Client: What surface does the binder cover on this target, 6-hydroxymethyl-7,8-dihydropterin pyrophosphokinase from Sulfolobales?

Consultant: The patch in question is mostly loops, with part of a helix and a little strand. All structures and binding effects here come from computation rather than measurement.

Client: The target sequence is: MNMKIKNDYVEKLNIIRDKRVAVVGAGPNLVSVNEISEDLIISADGATNFLYEHGIIPDIIVTDLDGISVFPEESIYVVHAHGDNIRKLYKVNNMKIVIGSAQVFPFGNIHLFGGFTDGDRAVILAKLFKAKEIVLYGMDFDSGYVGKYSKPYYEQNLPANWVKRNKLKIAKQIIEQVLSKDL

The starting nanobody is: QVQLVESGGGLVQAGGSLRLACIASGRIRNNYVMAWFRQAPGKEREFVAAILLATGTTYYGESVKGRFTISRDNAKNTVYLQMNRLKPEDTAVYFCAAGRVRRFTYDPPEYYDFWGQGTQVTVSS

Structure prediction before any mutation:
Amino acid sequence: MNMKIKNDYVEKLNIIRDKRVAVVGAGPNLVSVNEISEDLIISADGATNFLYEHGIIPDIIVTDLDGISVFPEESIYVVHAHGDNIRKLYKVNNMKIVIGSAQVFPFGNIHLFGGFTDGDRAVILAKLFKAKEIVLYGMDFDSGYVGKYSKPYYEQNLPANWVKRNKLKIAKQIIEQVLSKDL
Amino acid sequence: QVQLVESGGGLVQAGGSLRLACIASGRIRNNYVMAWFRQAPGKEREFVAAILLATGTTYYGESVKGRFTISRDNAKNTVYLQMNRLKPEDTAVYFCAAGRVRRFTYDPPEYYDFWGQGTQVTVSS
Repeated sequence: MNMKIKNDYVEKLNIIRDKRVAVVGAGPNLVSVNEISEDLIISADGATNFLYEHGIIPDIIVTDLDGISVFPEESIYVVHAHGDNIRKLYKVNNMKIVIGSAQVFPFGNIHLFGGFTDGDRAVILAKLFKAKEIVLYGMDFDSGYVGKYSKPYYEQNLPANWVKRNKLKIAKQIIEQVLSKDL
Repeated sequence: QVQLVESGGGLVQAGGSLRLACIASGRIRNNYVMAWFRQAPGKEREFVAAILLATGTTYYGESVKGRFTISRDNAKNTVYLQMNRLKPEDTAVYFCAAGRVRRFTYDPPEYYDFWGQGTQVTVSS
């Protein structure tokens, strides 16, 4: 049995401390990004595919396994497992450094600090590990669309249905609250 | 820390070929881009070619497209520039450069963190 998820793996996330951190989501405006100059890059799920296509390997990847289709060996993975993604857990076999989201996010604050999407979980992660600055890319929650990179089989940005729009609204509220807190 | 050493420069007649090599010492990772630049006397440093180490994707300056080829040998930690159909206008000091991939363009020299000493290429008519 491989013991990839350990306390010393969680301590690798201390590379976030005092860094300017880019959090990269798979929202519709991701395709318009032409530069990411921050010290450290955290990608959310399918945004990883976009970055990899352009030769950028994220330092940390936050994923529920739904949108990701590439697995850079060098990256630290924070994997959120839930009932809906059990069939995709085989993807973890392609990952070297894996941390379960339950090891990172505070007990008892699931709605606020456990995140609702991979994007908001990535922002929370950067805050918890004391990023100096957090800059968001591909996190356009008000567009009315889901991004091309949100799923590996999408060929373009698509209109968001009302369920998805509500999910994005909640994610936006979480991110705004986390970024506004004096943590 | 990366150190870069160029080799393969020299004197060649117009229409000829040369192959430059850039040997990297230290740890080169897949998140790097490696590139060639050149500088002729009295001119600014000009982008020649780049290769993304993660994907193998290559880019070329307009003045060399179709004549020059950048390639990589992972086993030797080496990047090559094959220069064919050389012209007197190709005369310059050629520099190898490396940097972390942070941007989606590769021609500004300020995007590169490490530079070699350069190797002279002279094309006689």

Numbering runs sequentially along each chain, with no antibody scheme. For the first trial, what verdict would you give Y106E, in the binder's CDR3?

Consultant: Unfavourable; predicted binding goes down. The edit trades an aromatic ring for a negative charge, but neither version can be placed reliably on the target, so contacts cannot explain the drop. The starting sequence remains the working design, the best so far, on which each trial builds.

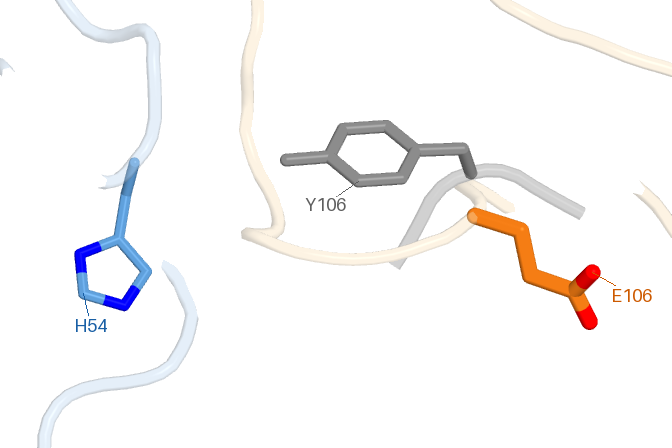
Binder edit Y106E near target H54, with the old side chain gray, the new one orange and target residues blue. Throughout, dashed lines are the polar contacts of just the one model drawn; the text goes by what most predictions agree on, which may be fewer bonds.

Client: Evaluate F104W/Y106D, both in CDR3: better binder, worse binder, or equivalent?

Consultant: A worse binder, as modelled. One ring grows and another gives way to an acid. The binding position is uncertain before and after, and neither edit can be singled out. Both are dropped.

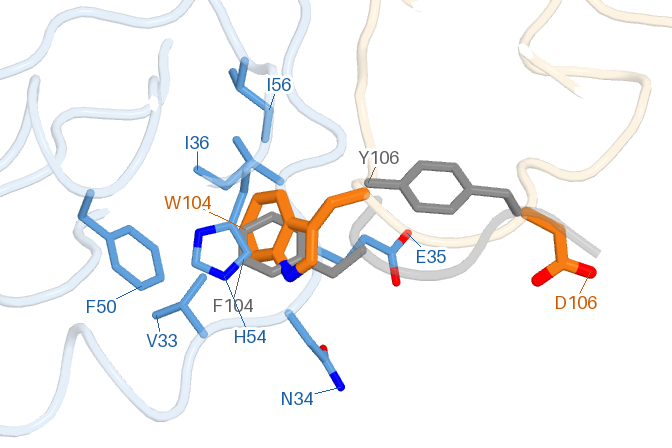
Binder edits F104W/Y106D with target V33, N34, E35, I36, F50, H54 and I56.

Client: Briefly: T57K, in CDR2, and binding?

Consultant: It is predicted to improve it, and joins the working design. The nanobody now has a credible position on the target, although its K57 makes no consistent contact. Added positive charge may suit this acid-rich patch, but that is only an inference.

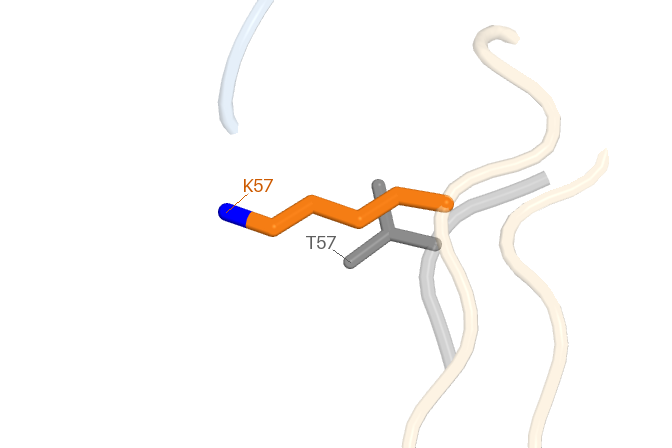
Binder edit T57K, with no target residue near enough to draw.

Client: What is your verdict on L52V/R100E, in CDR2 and CDR3?

Consultant: Unfavourable; computed binding falls sharply. In the working design, L52 grazes target H54 and G55, while R100 forms a salt bridge with target D59. The variant has no dependable placement. Glutamate facing aspartate would plausibly repel, though the shorter valine could also contribute. Neither edit stays.

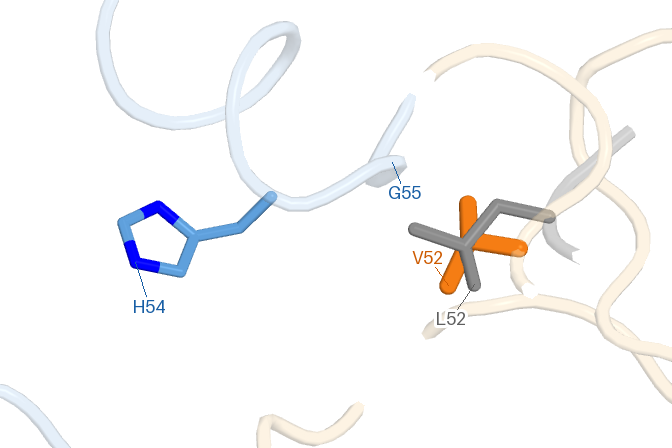
Binder edit L52V beside target H54 and G55.

Client: Is T55N/F104M, again in CDR2 and CDR3, better, worse or equivalent?

Consultant: A much better binder by prediction, and both edits carry forward. Binder T55 simply rests against target Y52; N55 keeps that contact and adds hydrogen bonds to the backbone of target Y52 and E53, a job its amide suits.

Binder M104 fills the same largely hydrophobic site as the phenylalanine, among target V33, N34, F50, H54 and I56, and a backbone-to-backbone hydrogen bond with N34 appears. Binder L52 also settles against target G55. The longer amide and the flexible methionine may both help, but their shares cannot be separated.

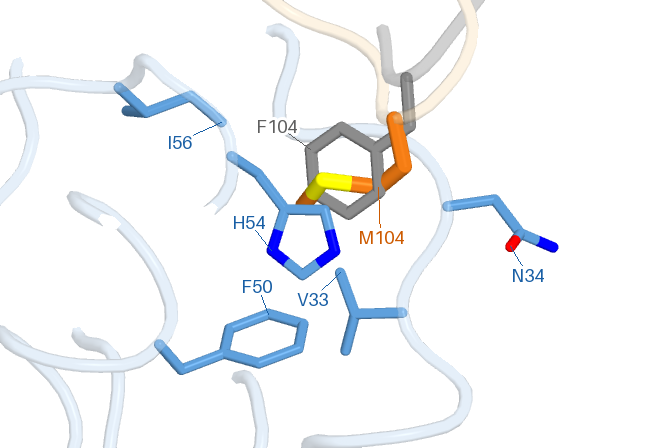
Binder edit F104M among target V33, N34, F50, H54 and I56.

Client: And R29P/N31D, in CDR1: what happens to binding?

Consultant: The prediction improves, so this becomes the working design. Binder position 29 has no lasting target contact either way, and D31 leans on target I57 just as the asparagine does.

The contact changes are in CDR3. Binder R102 gives up a hydrogen bond to the backbone of target S37, gains one to the backbone of D39, and comes to lie against I36 and I41. Proline may stiffen CDR1, or the more negative loop may influence the arginine, but either explanation is indirect.

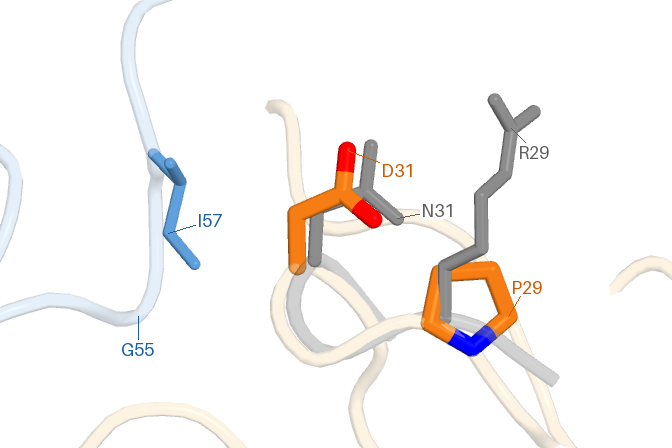
Binder edits R29P/N31D with target G55 and I57.

Client: What verdict goes to D31Y/Y106Q?

Consultant: Unfavourable; modelled binding goes down a long way, and the pair is discarded. In the working design, D31 touches target I57 and Y106 hydrogen-bonds to the backbone of target H54. The variant cannot be positioned with confidence. A ring may crowd position 31, or glutamine may lack the tyrosine's reach.

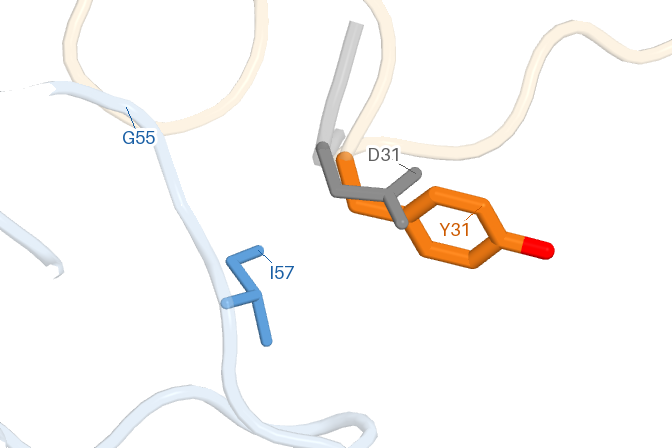
Binder edit D31Y near target G55 and I57.

Client: How would you evaluate P29L/D31N?

Consultant: A worse binder in the prediction, so the working design stands. Binder L29 stays clear of the target, like the proline, and N31 still meets target I57. However, binder R102 loses its contacts with target I36 and I41 and its bond to the D39 backbone. This supports an indirect link between CDR1 and CDR3 without showing which edit matters.

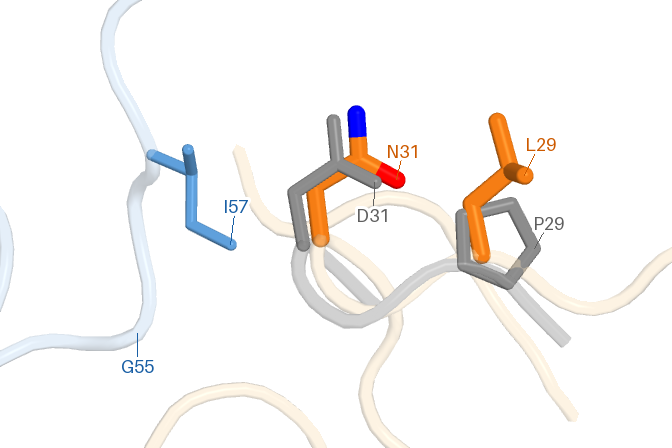
Binder edits P29L/D31N with target G55 and I57.

Client: In brief, what does K57R/V101P do?

Consultant: It is expected to impair binding severely and is not kept. In the working design, K57 only brushes target E53, whereas V101 in CDR3 nestles against target G55 and I56. No trustworthy arrangement emerges for the variant. Arginine preserves the charge, so I suspect the proline, which restricts the backbone, but it is not tested alone.

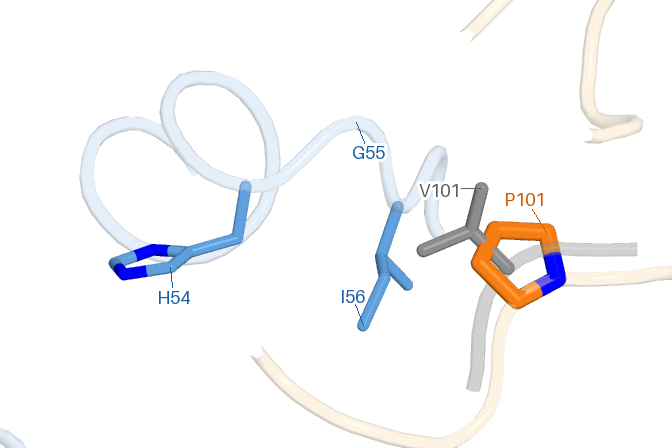
Binder edit V101P beside target H54, G55 and I56.

Client: Your verdict on Y59F/V101W?

Consultant: Unfavourable; predicted binding drops steeply, and both are left behind. Removing the hydroxyl at binder position 59, in CDR2, ends a faint contact with target E53. Binder W101 keeps touching target G55 and gains a hydrogen bond to the H54 backbone, but loses the valine's contact with I56. Binder R102 also comes off target I36. A new hydrogen bond may not repay a poorer hydrophobic fit.

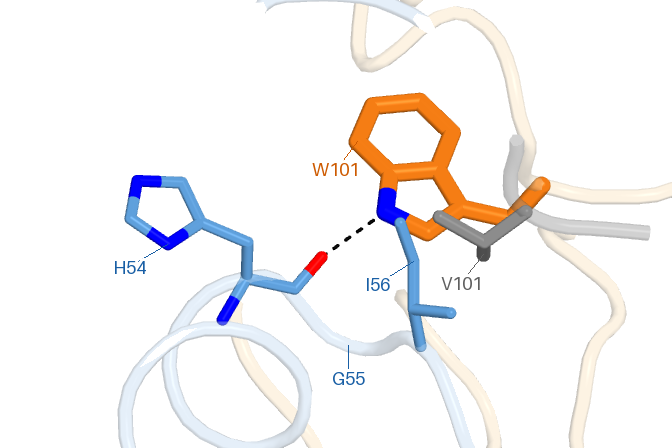
Binder edit V101W beside target H54, G55 and I56.

Client: Does L52R/V101R make a better, worse or equivalent binder?

Consultant: A far worse one, as computed, so nothing changes. Binder L52 normally covers target H54 and G55, and V101 covers G55 and I56. With arginines there, the model finds no convincing placement. The patch has many acids, but this stretch seems to prefer compact nonpolar partners to long charged ones.

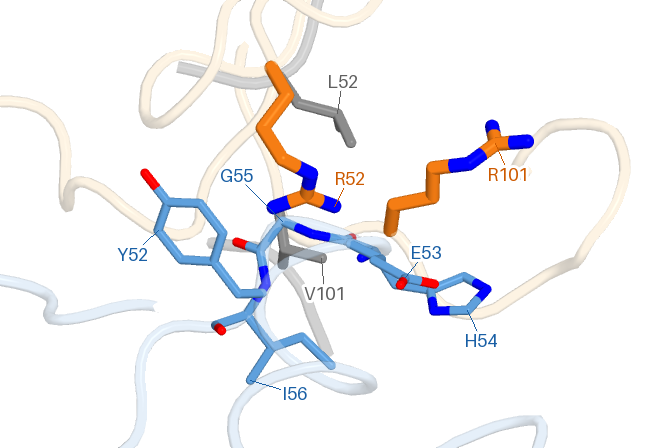
Binder edits L52R/V101R laid onto the earlier design's pose, with target Y52, E53, H54, G55 and I56.

Client: Briefly: D31T/R102Y and binding?

Consultant: It impairs predicted binding greatly, and is set aside. Binder T31 retains the contact with target I57. Binder Y102 keeps the backbone-to-backbone bond with target I36, but loses the arginine's packing against I36 and I41 and its hydrogen bonds to the E38 and D39 backbone. Arginine offers a long hydrocarbon stem ending in hydrogen-bond donors, which tyrosine apparently cannot mimic. The edit at 31 may contribute too.

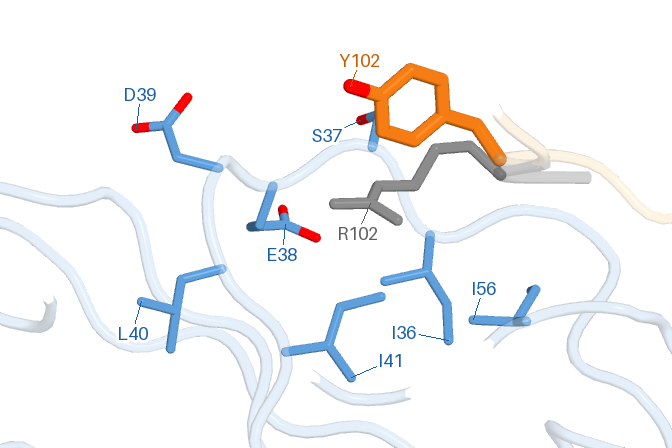
Binder edit R102Y with target I36, S37, E38, D39, L40, I41 and I56.

Client: What verdict would you give D31N/M104L?

Consultant: Unfavourable; modelled binding is much weaker, and the working design is unchanged. Binder N31 only skims target G55 and I57. Binder L104 keeps the backbone bond to target N34 and touches N34, F50 and H54, but no longer reaches V33 or I56, perhaps because leucine is shorter and branched.

Binder R102 also swaps back from the target's D39 backbone to S37, leaving its packing with I36 and I41. Those losses accompany both trials containing D31N, hinting that the aspartate helps position it.

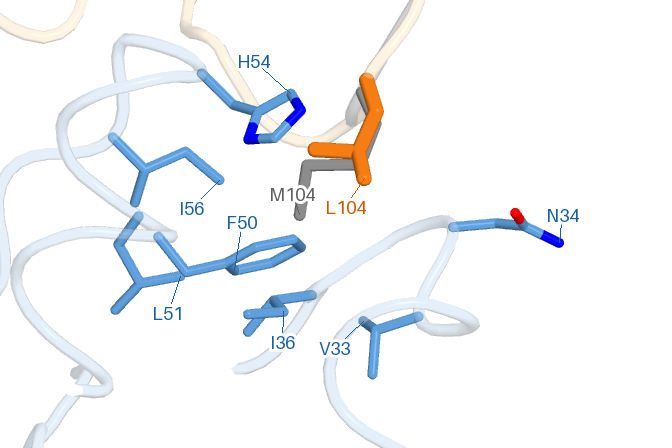
Binder edit M104L among target V33, N34, I36, F50, L51, H54 and I56.

Client: Evaluate R102D/Y106E.

Consultant: A much worse binder by prediction, and not carried forward. The edits replace binder R102, which bonds to the target's E38 and D39 backbone, and Y106, which bonds to the H54 backbone. The resulting complex is too uncertain to read. Carboxylates cannot normally donate hydrogen bonds, and the target's nearby acids probably repel them.

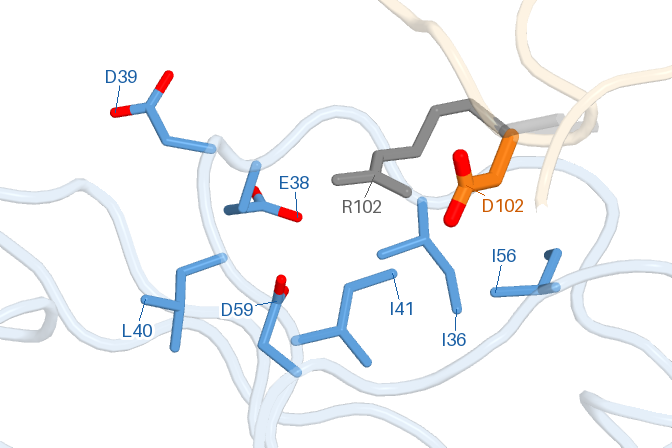
Binder edit R102D laid onto the earlier design's pose, with target I36, E38, D39, L40, I41, I56 and D59.

Client: What is the effect of Y59F/M104F?

Consultant: It impairs computed binding, so both are dropped. Binder F59 again loses the light touch on target E53. Binder F104 meets the same target residues as methionine and keeps the backbone bond with N34, so that bond does not require methionine. The contacts explain little here; the missing hydroxyl or a subtler difference in fit could be responsible.

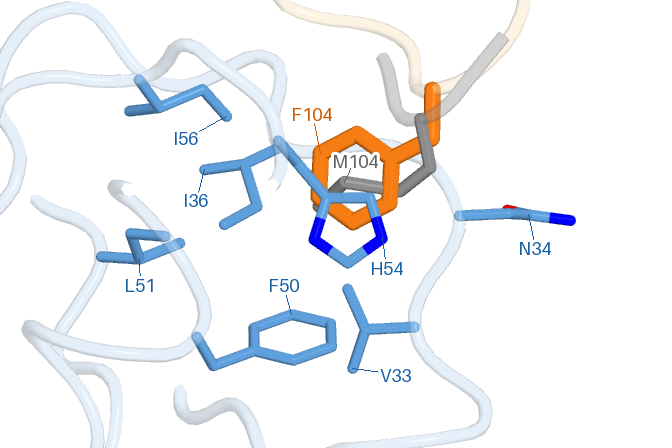
Binder edit M104F among target V33, N34, I36, F50, L51, H54 and I56.

Client: And your verdict on V101M/M104Q?

Consultant: Unfavourable; predicted binding falls heavily, and neither is kept. Binder V101 and M104 both contact target I56 in the working design, and the variant has no reliable position. Glutamine would put a polar amide beside target V33 and F50, while methionine may be too long at 101. Either could account for the loss.

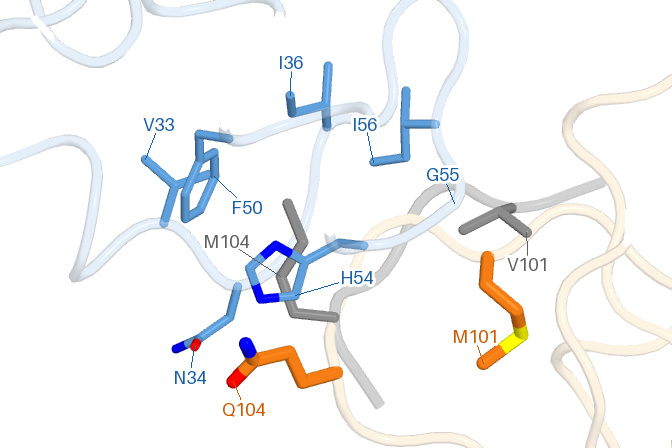
Binder edits V101M/M104Q laid onto the earlier design's pose, with target V33, N34, I36, F50, H54, G55 and I56.

Client: Which design is best overall?

Consultant: The one carrying R29P/N31D/T55N/T57K/F104M. It has a confidently modelled interface and is predicted to bind far better than the start.

Its sequence is: QVQLVESGGGLVQAGGSLRLACIASGRIPNDYVMAWFRQAPGKEREFVAAILLANGKTYYGESVKGRFTISRDNAKNTVYLQMNRLKPEDTAVYFCAAGRVRRMTYDPPEYYDFWGQGTQVTVSS

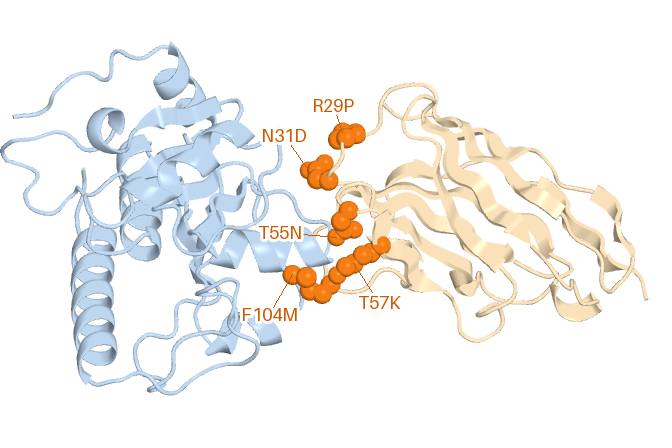
The whole final complex, with the target pale blue, the binder pale orange and side chains that differ from the start as orange spheres.

Client: So what does this target want from a binder?

Consultant: The predictions favour a CDR3 that alternates positive and nonpolar side chains. Binder R100 and R103 form salt bridges with target D59 and E35, while R102 lies along target I36 and I41 and bonds to the E38 and D39 backbone. Compact V101 covers target G55 and I56, flexible M104 fills the site around V33 and F50, and Y106 reaches the H54 backbone.

In CDR2, they favour small or aliphatic A54 and L52 over target G55, an amide at 55 for the target's Y52 and E53 backbone, and lysine at 57. In CDR1, binder N30 hydrogen-bonds to target E74, and the P29/D31 pair seems to help indirectly. Binder N30, A54 and R103 are never varied, so their roles rest on contacts alone.

The predictions argue against acids at binder positions 100, 102 and 106, proline or larger residues at 101, tyrosine at 102, leucine or glutamine at 104, and removing the hydroxyl at 59. Most of that evidence comes from paired edits, so each individual warning is provisional.